The binder covers a helical face of its target, an AcrR family transcriptional regulator from Pseudomonadota. This surface is mixed: acidic and basic side chains sit among glycines, alanines and a few larger nonpolar residues. Small residues let a binder helix come close, while the charged ones reward a partner of opposite charge and penalize a matching one.

Target sequence: MKTETTSSHAKLSTPRGRPREFDMDEILDKAIPVFCSRGYHGTSINDLAEGMQLTVGSIYKAFKDKRGVFLAVLGRQSSQRGAELSQVLAAAQSGRDKVQAALVFYAELSHGSKGREGCLVVSTAVELAALDAEIGARAAEAMQGREALLNQLIRQGKSDGSIPPHIDSAATGRLLLCLLQGLRVVGKTGKTRKEMLAVVDAAMKILS

The binder is a minibinder of 69 residues, and its helix 2 supplies most of the contacts.

Starting binder sequence: DEERRKREAYREYLRVKEEAKEEDLYAEVHPYAMEFLHRLDAGYSYRKVREALDAMRRALEEARRRARR

Structure prediction before any mutation:
């Protein structure tokens, strides 16, 4: 055991003094690429044990089964994406600039090797929704949040003058949500950065 | 007891989420809602789940203050 005290405030159930440094998020971050490369149905519990660097017994104790791991992975990726997007949006000023920043954020995830390796955990969860209502509900929550955000940014743009007042914020927000999903899917086919940014440029013309 | 507290936290989450939706502040609160759900689903301790819920409530209060301007 290390003698150093952790400096992190994001601790899992740690005791006094030398907090346990077990970080569930770190473990789940190792599971994400396993699901991304093998797909949900192609992933075994042994594959997860290897990728997460845990014993099969530990996985069963923490997550019960592959489904439990996947549900936690879905939550981790959705939360991580939300946090990353919030940071990007904080650097932009107008509603229009924030919409552009959001589209660029997803375009940057959707080209080259990042695009091909990109994880479609939310899309997988949507496909699993017919078999598992809880997984479906989590996927829906993630998508509803992205839609609400885009709607809000458009309304901000209408209020601050950066987006024309005639733009239907709800319909356009939904349109842009569809585009974000499409960028992720199409990006797995090996698009260039220039090609993806051109899509963003075209989309921004809708707000004219 | 810990599971009971988590179930109570989930019910509070639902109320906070509904308030945010009714006030048209859901988008500002949503990242915090997702972190709460993540910690709940990943089996974090009640303390960690509670931290995320409290952050969500603070986000709603902050969004309310911004909206009043």
């Amino acid at each position: 055991m290390k003698t150093e005290t952790t400096s992190s405030h994001a601790k899992l159930s740690t005791p006094r003094g030398r907090p346990r440094e077990f970080d569930m998020d770190e473990i789940l971050d190792k599971a994400i690429p396993v699901f991304c490369s093998r797909g949900y149905h192609g992933t075994s519990i042994n594959d997860l044990a290897e990728g997460m660097q845990l014993t099969v017994g530990s996985i069963y104790k923490a997550f019960k089964d592959k489904r439990g791991v996947f549900l936690a992975v879905l939550g981790r990726q959705s939360s991580q994406r939300g946090a990353e997007l919030s940071q990007v949006l904080a650097a932009a000023q107008s509603g229009r600039d924030k919409v552009q920043a959001a589209l660029v954020f997803y375009a940057e995830l959707s080209h080259g090797s990042k695009g091909r390796e990109g994880c479609l955990v939310v899309s997988t969860a949507v496909e699993l929704a017919a078999l598992d209502a809880e997984i479906g509900a989590r996927a829906a929550e993630a998508m509803q949040g992205r839609e609400a955000l885009l709607n809000q940014l458009i309304r901000q743009g209408k209020s601050d003058g950066s987006i024309p007042p005639h733009i239907d914020s709800a319909a356009t927000g939904r349109l842009l949500l569809c585009l974000l999903q499409g960028l992720r899917v199409v990006g797995k086919t090996g698009k260039t950065r220039k090609e993806m940014l051109a899509v963003v440029d075209a989309a921004m013309k809708i707000l004219s | 007891d810990e599971e009971r507290r988590k179930r109570e936290a989930y019910r509070e989450y639902l109320r906070v989420k509904e308030e945010a939706k009714e006030e048209d502040l859901y988008a500002e609160v949503h990242p915090y809602a997702m972190e709460f759900l993540h910690r709940l689903d990943a089996g974090y301790s009640y303390r960690k789940v509670r931290e995320a819920l409290d952050a969500m409530r603070r986000a709603l209060e902050e969004a309310r203050r911004r909206a009043r301007r």

At the start, binder Tyr26 and His30 lie over target Glu141 and Gly145, while His38 reaches Asp25 and Arg76. Asp41 pairs with Arg138, and Tyr44 touches Met24 and Asp25. No assay stands behind what follows: the structures and the effects on binding are all computed. Each trial edits the current lead, which changes only when a variant outperforms it.

### Trial 1: Y26F, A27F, E35K

Q: What happens when helix 2 of the binder takes Y26F, A27F and E35K together?

A: The trio is predicted to weaken binding greatly, so the starting design remains the current lead. Tyr26 had hydrogen-bonded to target Glu141 and packed on Gly145 and Ala148; Ala27 had packed on Ala148, Leu149 and Gln152; Glu35 had hydrogen-bonded to Ser79. The model finds no placement for the variant that it trusts, so no new contacts can be read. Phe26 lacks the hydroxyl of tyrosine, which may contribute, but the three edits can't be separated.

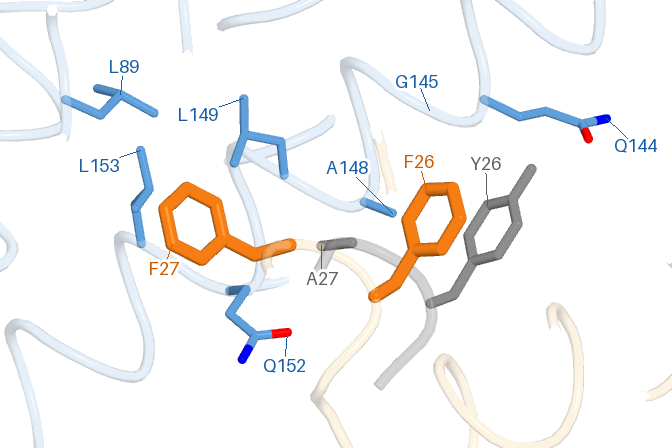
Y26F and A27F near target Gln144, Gly145, Ala148, Leu149 and Gln152, with the old side chains gray, the new ones orange and the target's residues blue. The close-ups each come from a single predicted structure, whose polar contacts are dashed; some don't hold up in repeat predictions, and the text doesn't count them.

### Trial 2: P31V, Y44R

Q: How does the binder respond to P31V in helix 2 and Y44R in the loop after it?

A: The predicted effect is positive, and both edits carry forward into the new current lead. Pro31 had only a marginal contact with target Ser86, whereas Val31 packs on Gly82. Tyr44 had packed on Met24 and hydrogen-bonded to Asp25. Arg44 keeps the Met24 contact, forms a salt bridge with Asp25 and hydrogen-bonds to the backbone of Glu21. Arginine's positive charge probably suits this acidic corner, though the pair shares the credit. Elsewhere, Tyr26 loses its packing on Ala148.

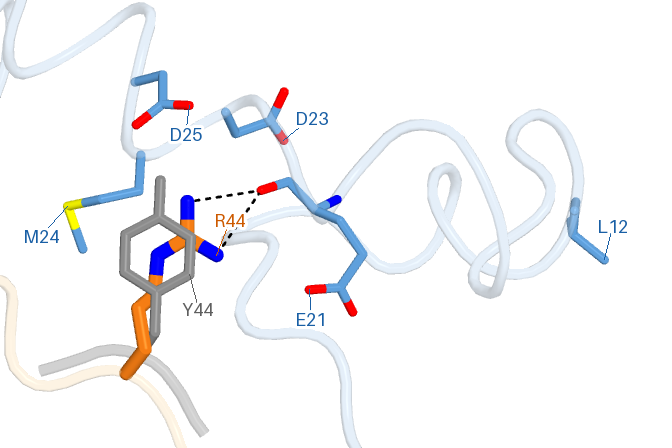
Y44R beside target Glu21, Met24 and Asp25.

### Trial 3: H38S, K48R, A55E

Q: What do H38S in helix 2 and K48R and A55E in helix 3 do as a set?

A: This set outperforms the current lead in silico, and all three edits are kept. The contacts don't obviously explain why. His38 had hydrogen-bonded to target Asp25 and to the backbone of Arg76, and had packed on Gly75 and Arg76; Ser38 keeps only the Gly75 contact. Arg48 preserves lysine's salt bridge with Glu21 and adds packing there. Residue 55 has no steady target contact as either alanine or glutamate. Which edit helps remains unknown.

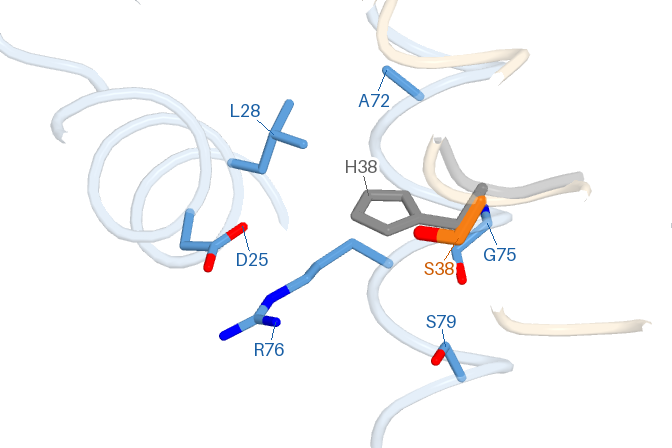
H38S beside target Asp25, Gly75 and Arg76.

### Trial 4: D24E, L37M, D41E

Q: Can the binder take D24E in the loop before helix 2, plus L37M and D41E within that helix?

A: Together they are predicted to weaken binding, and the current lead stands. Asp24's salt bridge with target Arg155 dwindles to a marginal contact with Glu24. Leu37 had packed on Arg138, but Met37 hardly reaches it. Glu41 retains the salt bridge with Arg138 and the packing on Leu71, yet loses its packing on Arg138. Lys21 gains a salt bridge with Glu141, and Met34 trades Ala142 for Ser79. Looser contact around Arg138 may explain part of the loss, but the edits aren't isolated.

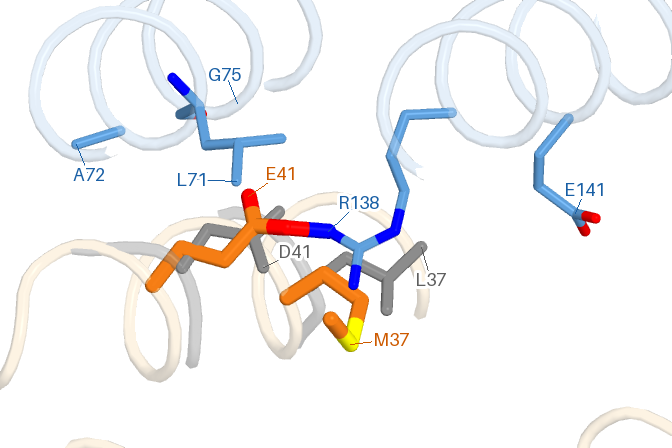
L37M and D41E near target Leu71 and Arg138.

### Trial 5: D24Y, S45Y

Q: What if two loop positions of the binder become aromatic, through D24Y and S45Y?

A: The variant underperforms the current lead in silico by a wide margin, and neither edit is kept. Asp24 had formed a salt bridge with target Arg155, while Ser45 had sat at the edge of contact with Glu21. The model can't place the variant with confidence, so what the tyrosines would touch is unknown, as is the share of blame each deserves.

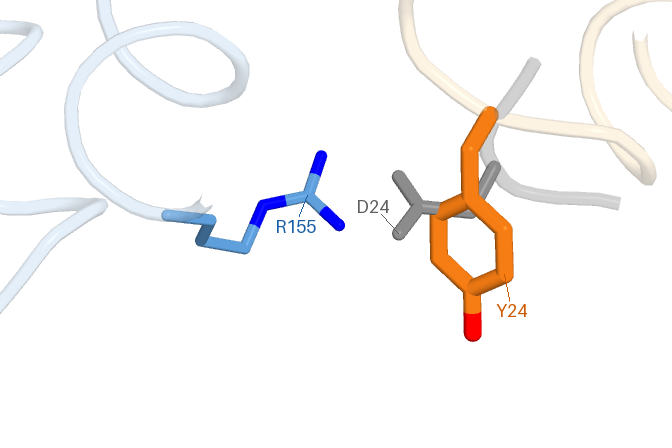
D24Y near target Arg155, with the variant laid onto the earlier design's pose.

### Trial 6: E28Q, S38Y, S45V

Q: How do E28Q and S38Y in helix 2 fare alongside S45V in the loop?

A: A large loss of binding is predicted, leaving the current lead unchanged. Before the edits, Glu28 hydrogen-bonded to target Gln152, Ser38 packed on Gly75, and Ser45 lay close to Glu21 with little real contact. No dependable pose emerges for the variant, so its contacts can't show which replacement does the harm.

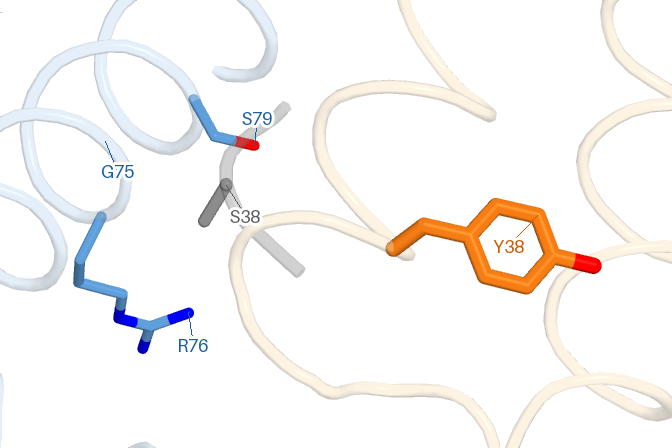
S38Y near target Gly75, Arg76 and Ser79, with the variant laid onto the earlier design's pose.

### Trial 7: A42D

Q: What does A42D, a single edit at the end of helix 2, do?

A: It is predicted to weaken binding, so alanine stays. Ala42 makes light contact with target Met24, Leu28 and Ala72. Asp42 packs more firmly on Met24 and Ala72, but Arg44 loses its own packing on Met24. More contact is not automatically better: a charged side chain is probably a poor match for this largely nonpolar patch. Because the edit is alone, the predicted loss belongs to it.

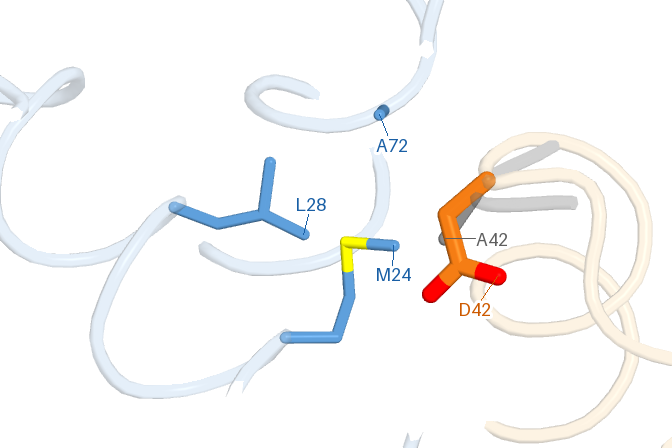
A42D beside target Met24, Leu28 and Ala72.

### Trial 8: K17R, S38D

Q: Does the binder accept K17R in helix 1 together with S38D in helix 2?

A: The predicted effect is strongly negative, and the current lead is retained. The contacts don't explain it. Arg17 keeps lysine's packing and salt bridge with target Glu141, and Asp38 still packs on Gly75, as serine did. There are even gains: Lys21 forms a salt bridge with Glu141, and Tyr26 packs on that residue. Neither edit can be singled out.

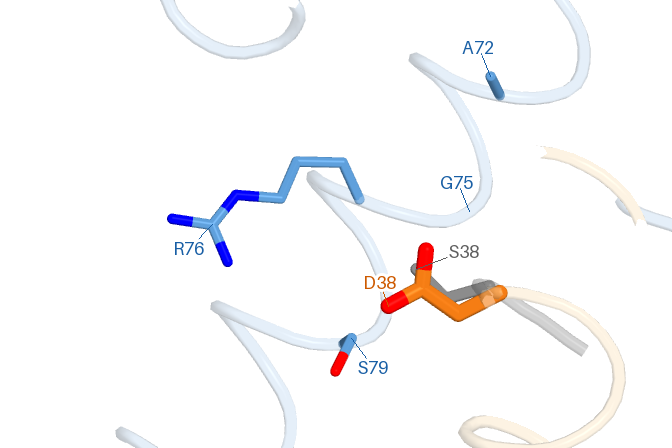
S38D near target Ala72, Gly75, Arg76 and Ser79.

### Trial 9: Y26R

Q: What changes when Y26R is made alone in helix 2?

A: Binding is predicted to weaken, and Tyr26 is kept. Tyrosine hydrogen-bonds to target Glu141 and packs on Gly145; Arg26 has neither contact and only grazes Gln144 and Ala148. Lys21 also loses a hydrogen bond to Gln144, and Ala27 its packing on Gln152. New contacts from Met34, Ser38 and Asp41 don't make up for this. The likely cause is the loss of tyrosine's polar and aromatic contacts, which arginine's charge doesn't replace.

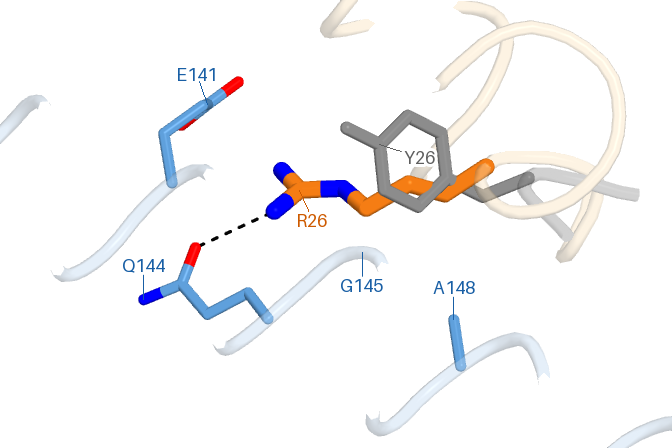
Y26R near target Glu141, Gln144, Gly145 and Ala148.

### Trial 10: K17E, S45I

Q: What follows from K17E in helix 1 and S45I in the loop?

A: The pair is predicted to weaken binding severely, and the current lead holds. Lys17 had packed on target Glu141 and formed a salt bridge with it; Ser45 had scarcely met Glu21. The variant has no reliable modelled pose. A glutamate at 17 would put negative charge near negative charge, a plausible reason for trouble, but S45I may matter too.

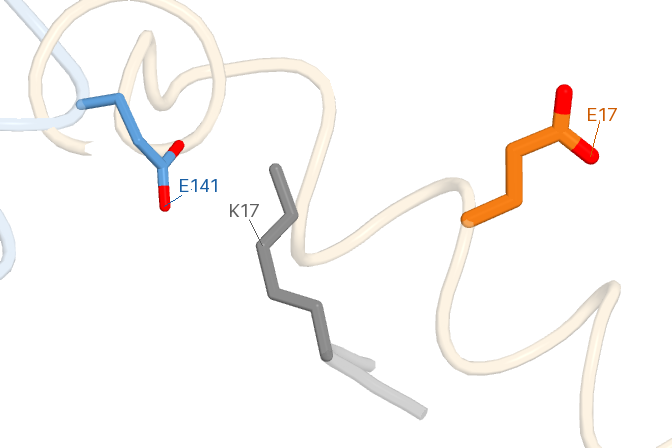
K17E near target Glu141, with the variant laid onto the earlier design's pose.

### Trial 11: D24E, S38Y

Q: How does S38Y behave in helix 2 when paired with D24E in the loop?

A: The predicted effect is close to neutral, so the current lead stays as it was. Glu24 largely gives up the salt bridge that Asp24 makes with target Arg155. Tyr38 reaches much further than serine, hydrogen-bonding to Asp25 and packing on Leu28, Gly75, Arg76 and Ser79. Those added contacts bring no overall predicted gain; they may be offsetting a cost elsewhere. Tyr38 can evidently be accommodated in this pairing, unlike in the trial that joined it to E28Q and S45V.

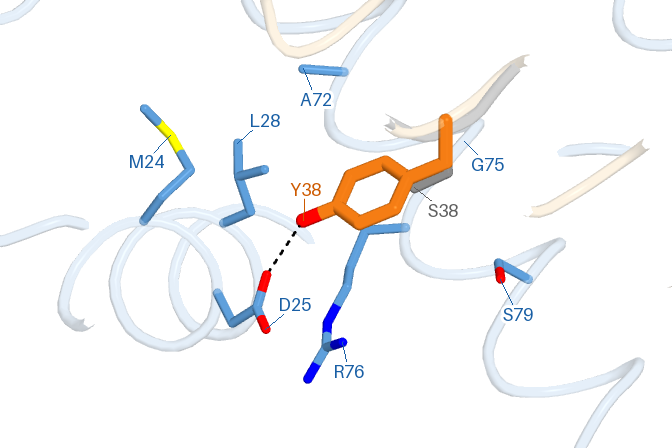
S38Y beside target Asp25, Leu28, Gly75, Arg76 and Ser79.

### Trial 12: Y13L, S38V, D41N

Q: What is the effect of Y13L in helix 1 with S38V and D41N in helix 2?

A: The trio falls far below the current lead in silico and is dropped. Tyr13 had made slight contact with target Glu141, and Ser38 had packed on Gly75. Asp41 had packed on Leu71 and Arg138 and paired with Arg138, despite lying near the like-charged Glu134. The model offers no trustworthy pose. Asparagine's lack of charge rules out that salt bridge, a possible factor among three edits.

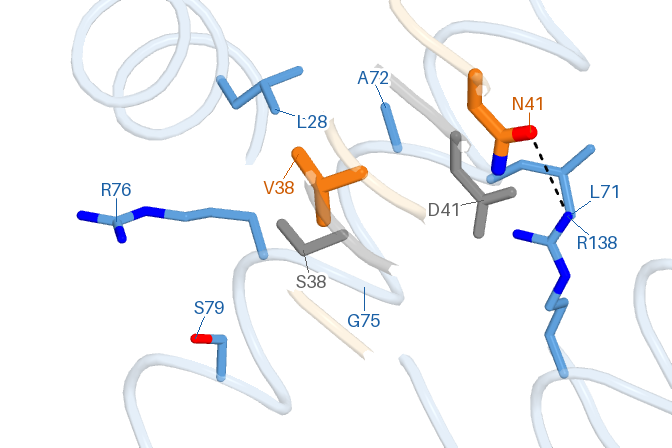
S38V and D41N near target Leu71, Gly75 and Arg138.

### Trial 13: D24Q

Q: What does D24Q do on its own in the loop before helix 2?

A: Essentially nothing, by prediction: the variant matches the current lead, which is kept. Asp24's salt bridge with target Arg155 disappears, but the backbone of Gln24 hydrogen-bonds to the same arginine. The backbone of Val31 also gains a hydrogen bond to Ser79, and Met34 packs there, while Glu35 comes near the like-charged Asp25. The surviving link to Arg155 may be why losing the charge costs so little.

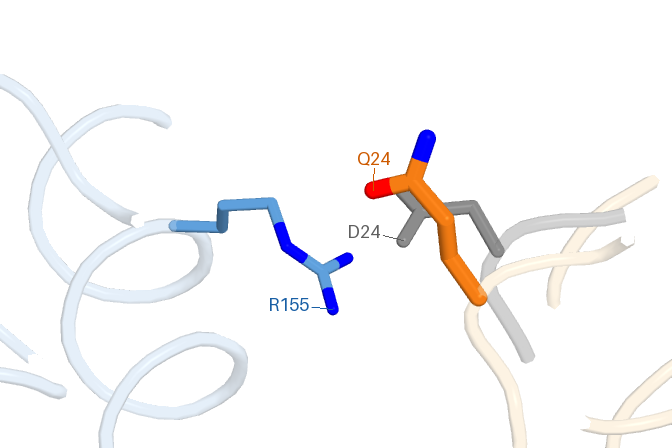
D24Q near target Arg155.

### Trial 14: M34A, S38M

Q: What if helix 2 takes M34A and S38M at once?

A: The result is a large predicted loss, and both original residues stay. Met34 had packed on target Glu141 and Ala142, and Ser38 on Gly75. The variant can't be placed confidently. Alanine is too short to fill methionine's space, which may be part of the problem, though S38M is present as well.

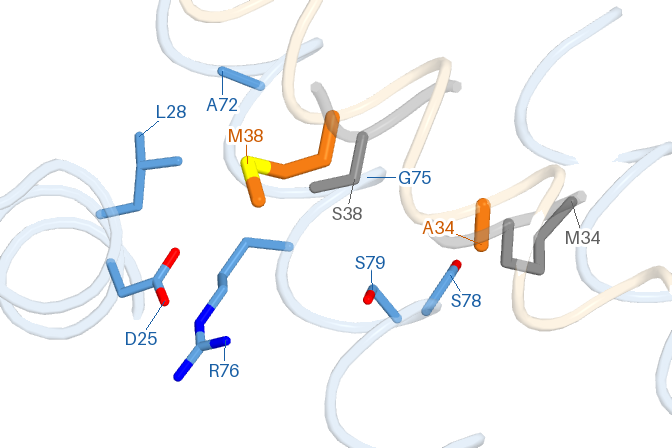
M34A and S38M near target Ala72, Gly75, Arg76, Ser78 and Ser79.

### Trial 15: A52E

Q: What does A52E do, alone in helix 3?

A: It is predicted to strengthen binding, and Glu52 joins the current lead. Neither alanine nor glutamate has a steady target contact here, so any benefit is indirect. Lys21 gains a salt bridge with target Glu141, and Tyr26 packs on Gln144 and Ala148. Against that, Asp24 loses its salt bridge with Arg155, Ala27 its packing on Gln152, and Glu35 its hydrogen bond to Ser79. The contacts leave the cause open.

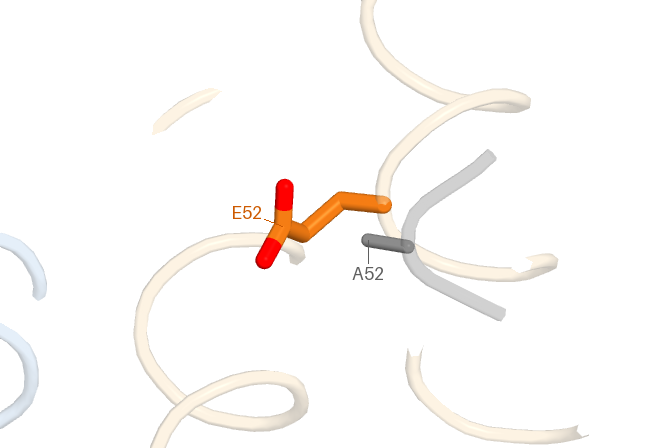
A52E in the binder, where no target residue is close enough to be drawn.

### Trial 16: E28Q, E35D

Q: How do E28Q and E35D, both in helix 2, perform together?

A: They underperform the current lead in silico, so both glutamates remain. Gln28 keeps the hydrogen bond to target Gln152. Glu35 had formed a salt bridge with Arg76 despite the nearby Asp25, whereas Asp35 manages only a faint contact with Ser79. Aspartate's shorter side chain is a likely reason, although E28Q isn't excluded. Asp24 regains its salt bridge with Arg155, without rescuing the result.

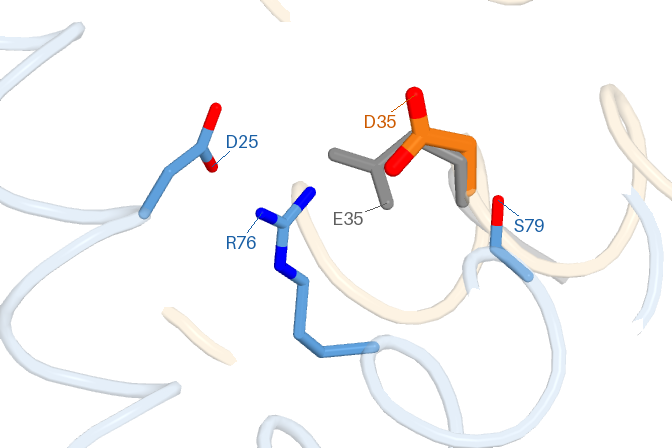
E35D near target Asp25, Arg76 and Ser79.

### Trial 17: V31P, S38H

Q: What happens when helix 2 takes V31P and S38H, restoring two of the starting residues?

A: Binding is predicted to weaken greatly, and Val31 and Ser38 stay. Val31 packs on target Gly82, and its backbone hydrogen-bonds to Ser79; Pro31 has no steady contact. His38 recovers hydrogen bonds to Asp25 and to the backbone of Arg76, but loses serine's contacts with Ala72. Lys21 also loses its salt bridge with Glu141. Proline's limited capacity for backbone hydrogen bonding may contribute, but the edits are not separated.

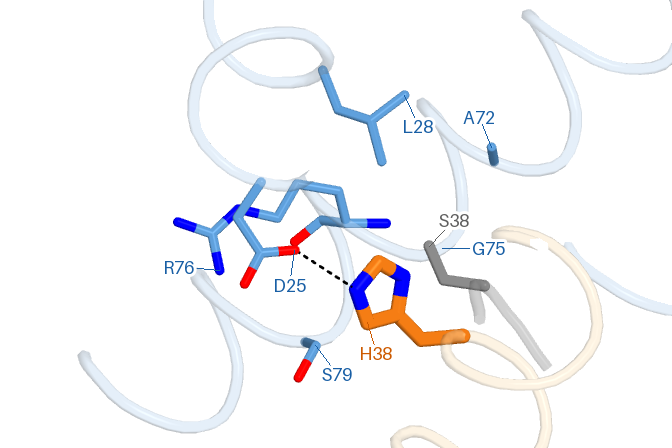
S38H near target Asp25, Ala72, Gly75 and Arg76.

### What this target wants from a binder

The best design overall is the one carrying P31V, Y44R, H38S, K48R, A55E and A52E, predicted to be far better than the start.

Final binder sequence: DEERRKREAYREYLRVKEEAKEEDLYAEVHVYAMEFLSRLDAGRSYRRVREELDEMRRALEEARRRARR

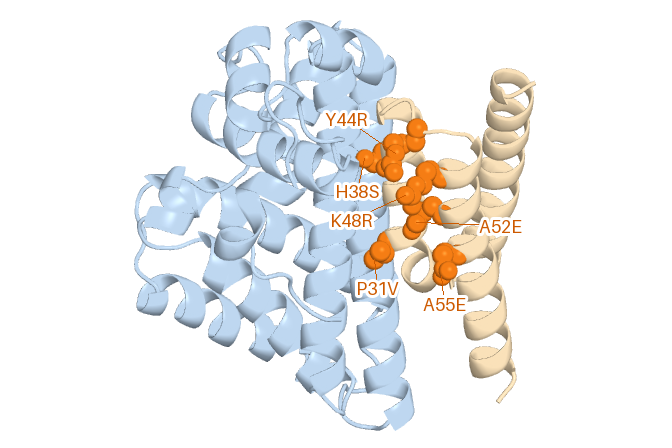
The whole final complex, with the target pale blue, the binder pale orange and the side chains that differ from the start shown as orange spheres.

The predictions favor a helix that lies close to the target's small residues and meets its charges with opposite ones. The clearest lessons come from single edits. Position 26 favors tyrosine, which hydrogen-bonds to Glu141 and packs on Gly145; arginine is predicted to be worse. Position 42 favors small, nonpolar alanine over aspartate. Position 24 tolerates glutamine, so its salt bridge with Arg155 seems dispensable. Glutamate at 52 helps for reasons the contacts don't show.

Other lessons are tentative, because edits came together. A positive residue at 17 suits Glu141, and arginine at 44 suits Asp25. Aspartate at 41 pairs with Arg138, glutamate at 35 reaches Arg76, and methionine at 34 fills space near Ala142. Valine at 31 looks preferable to proline. Serine at 38 is the safest choice tried: aspartate, valine, methionine and histidine all appear in variants with large predicted losses, and tyrosine's results are mixed. Replacing Ser45 with tyrosine, valine or isoleucine also accompanies large losses, never in isolation.

What to avoid, then, is negative charge facing Glu141, charge against the nonpolar patch around Met24, and the assumption that more contacts mean stronger predicted binding.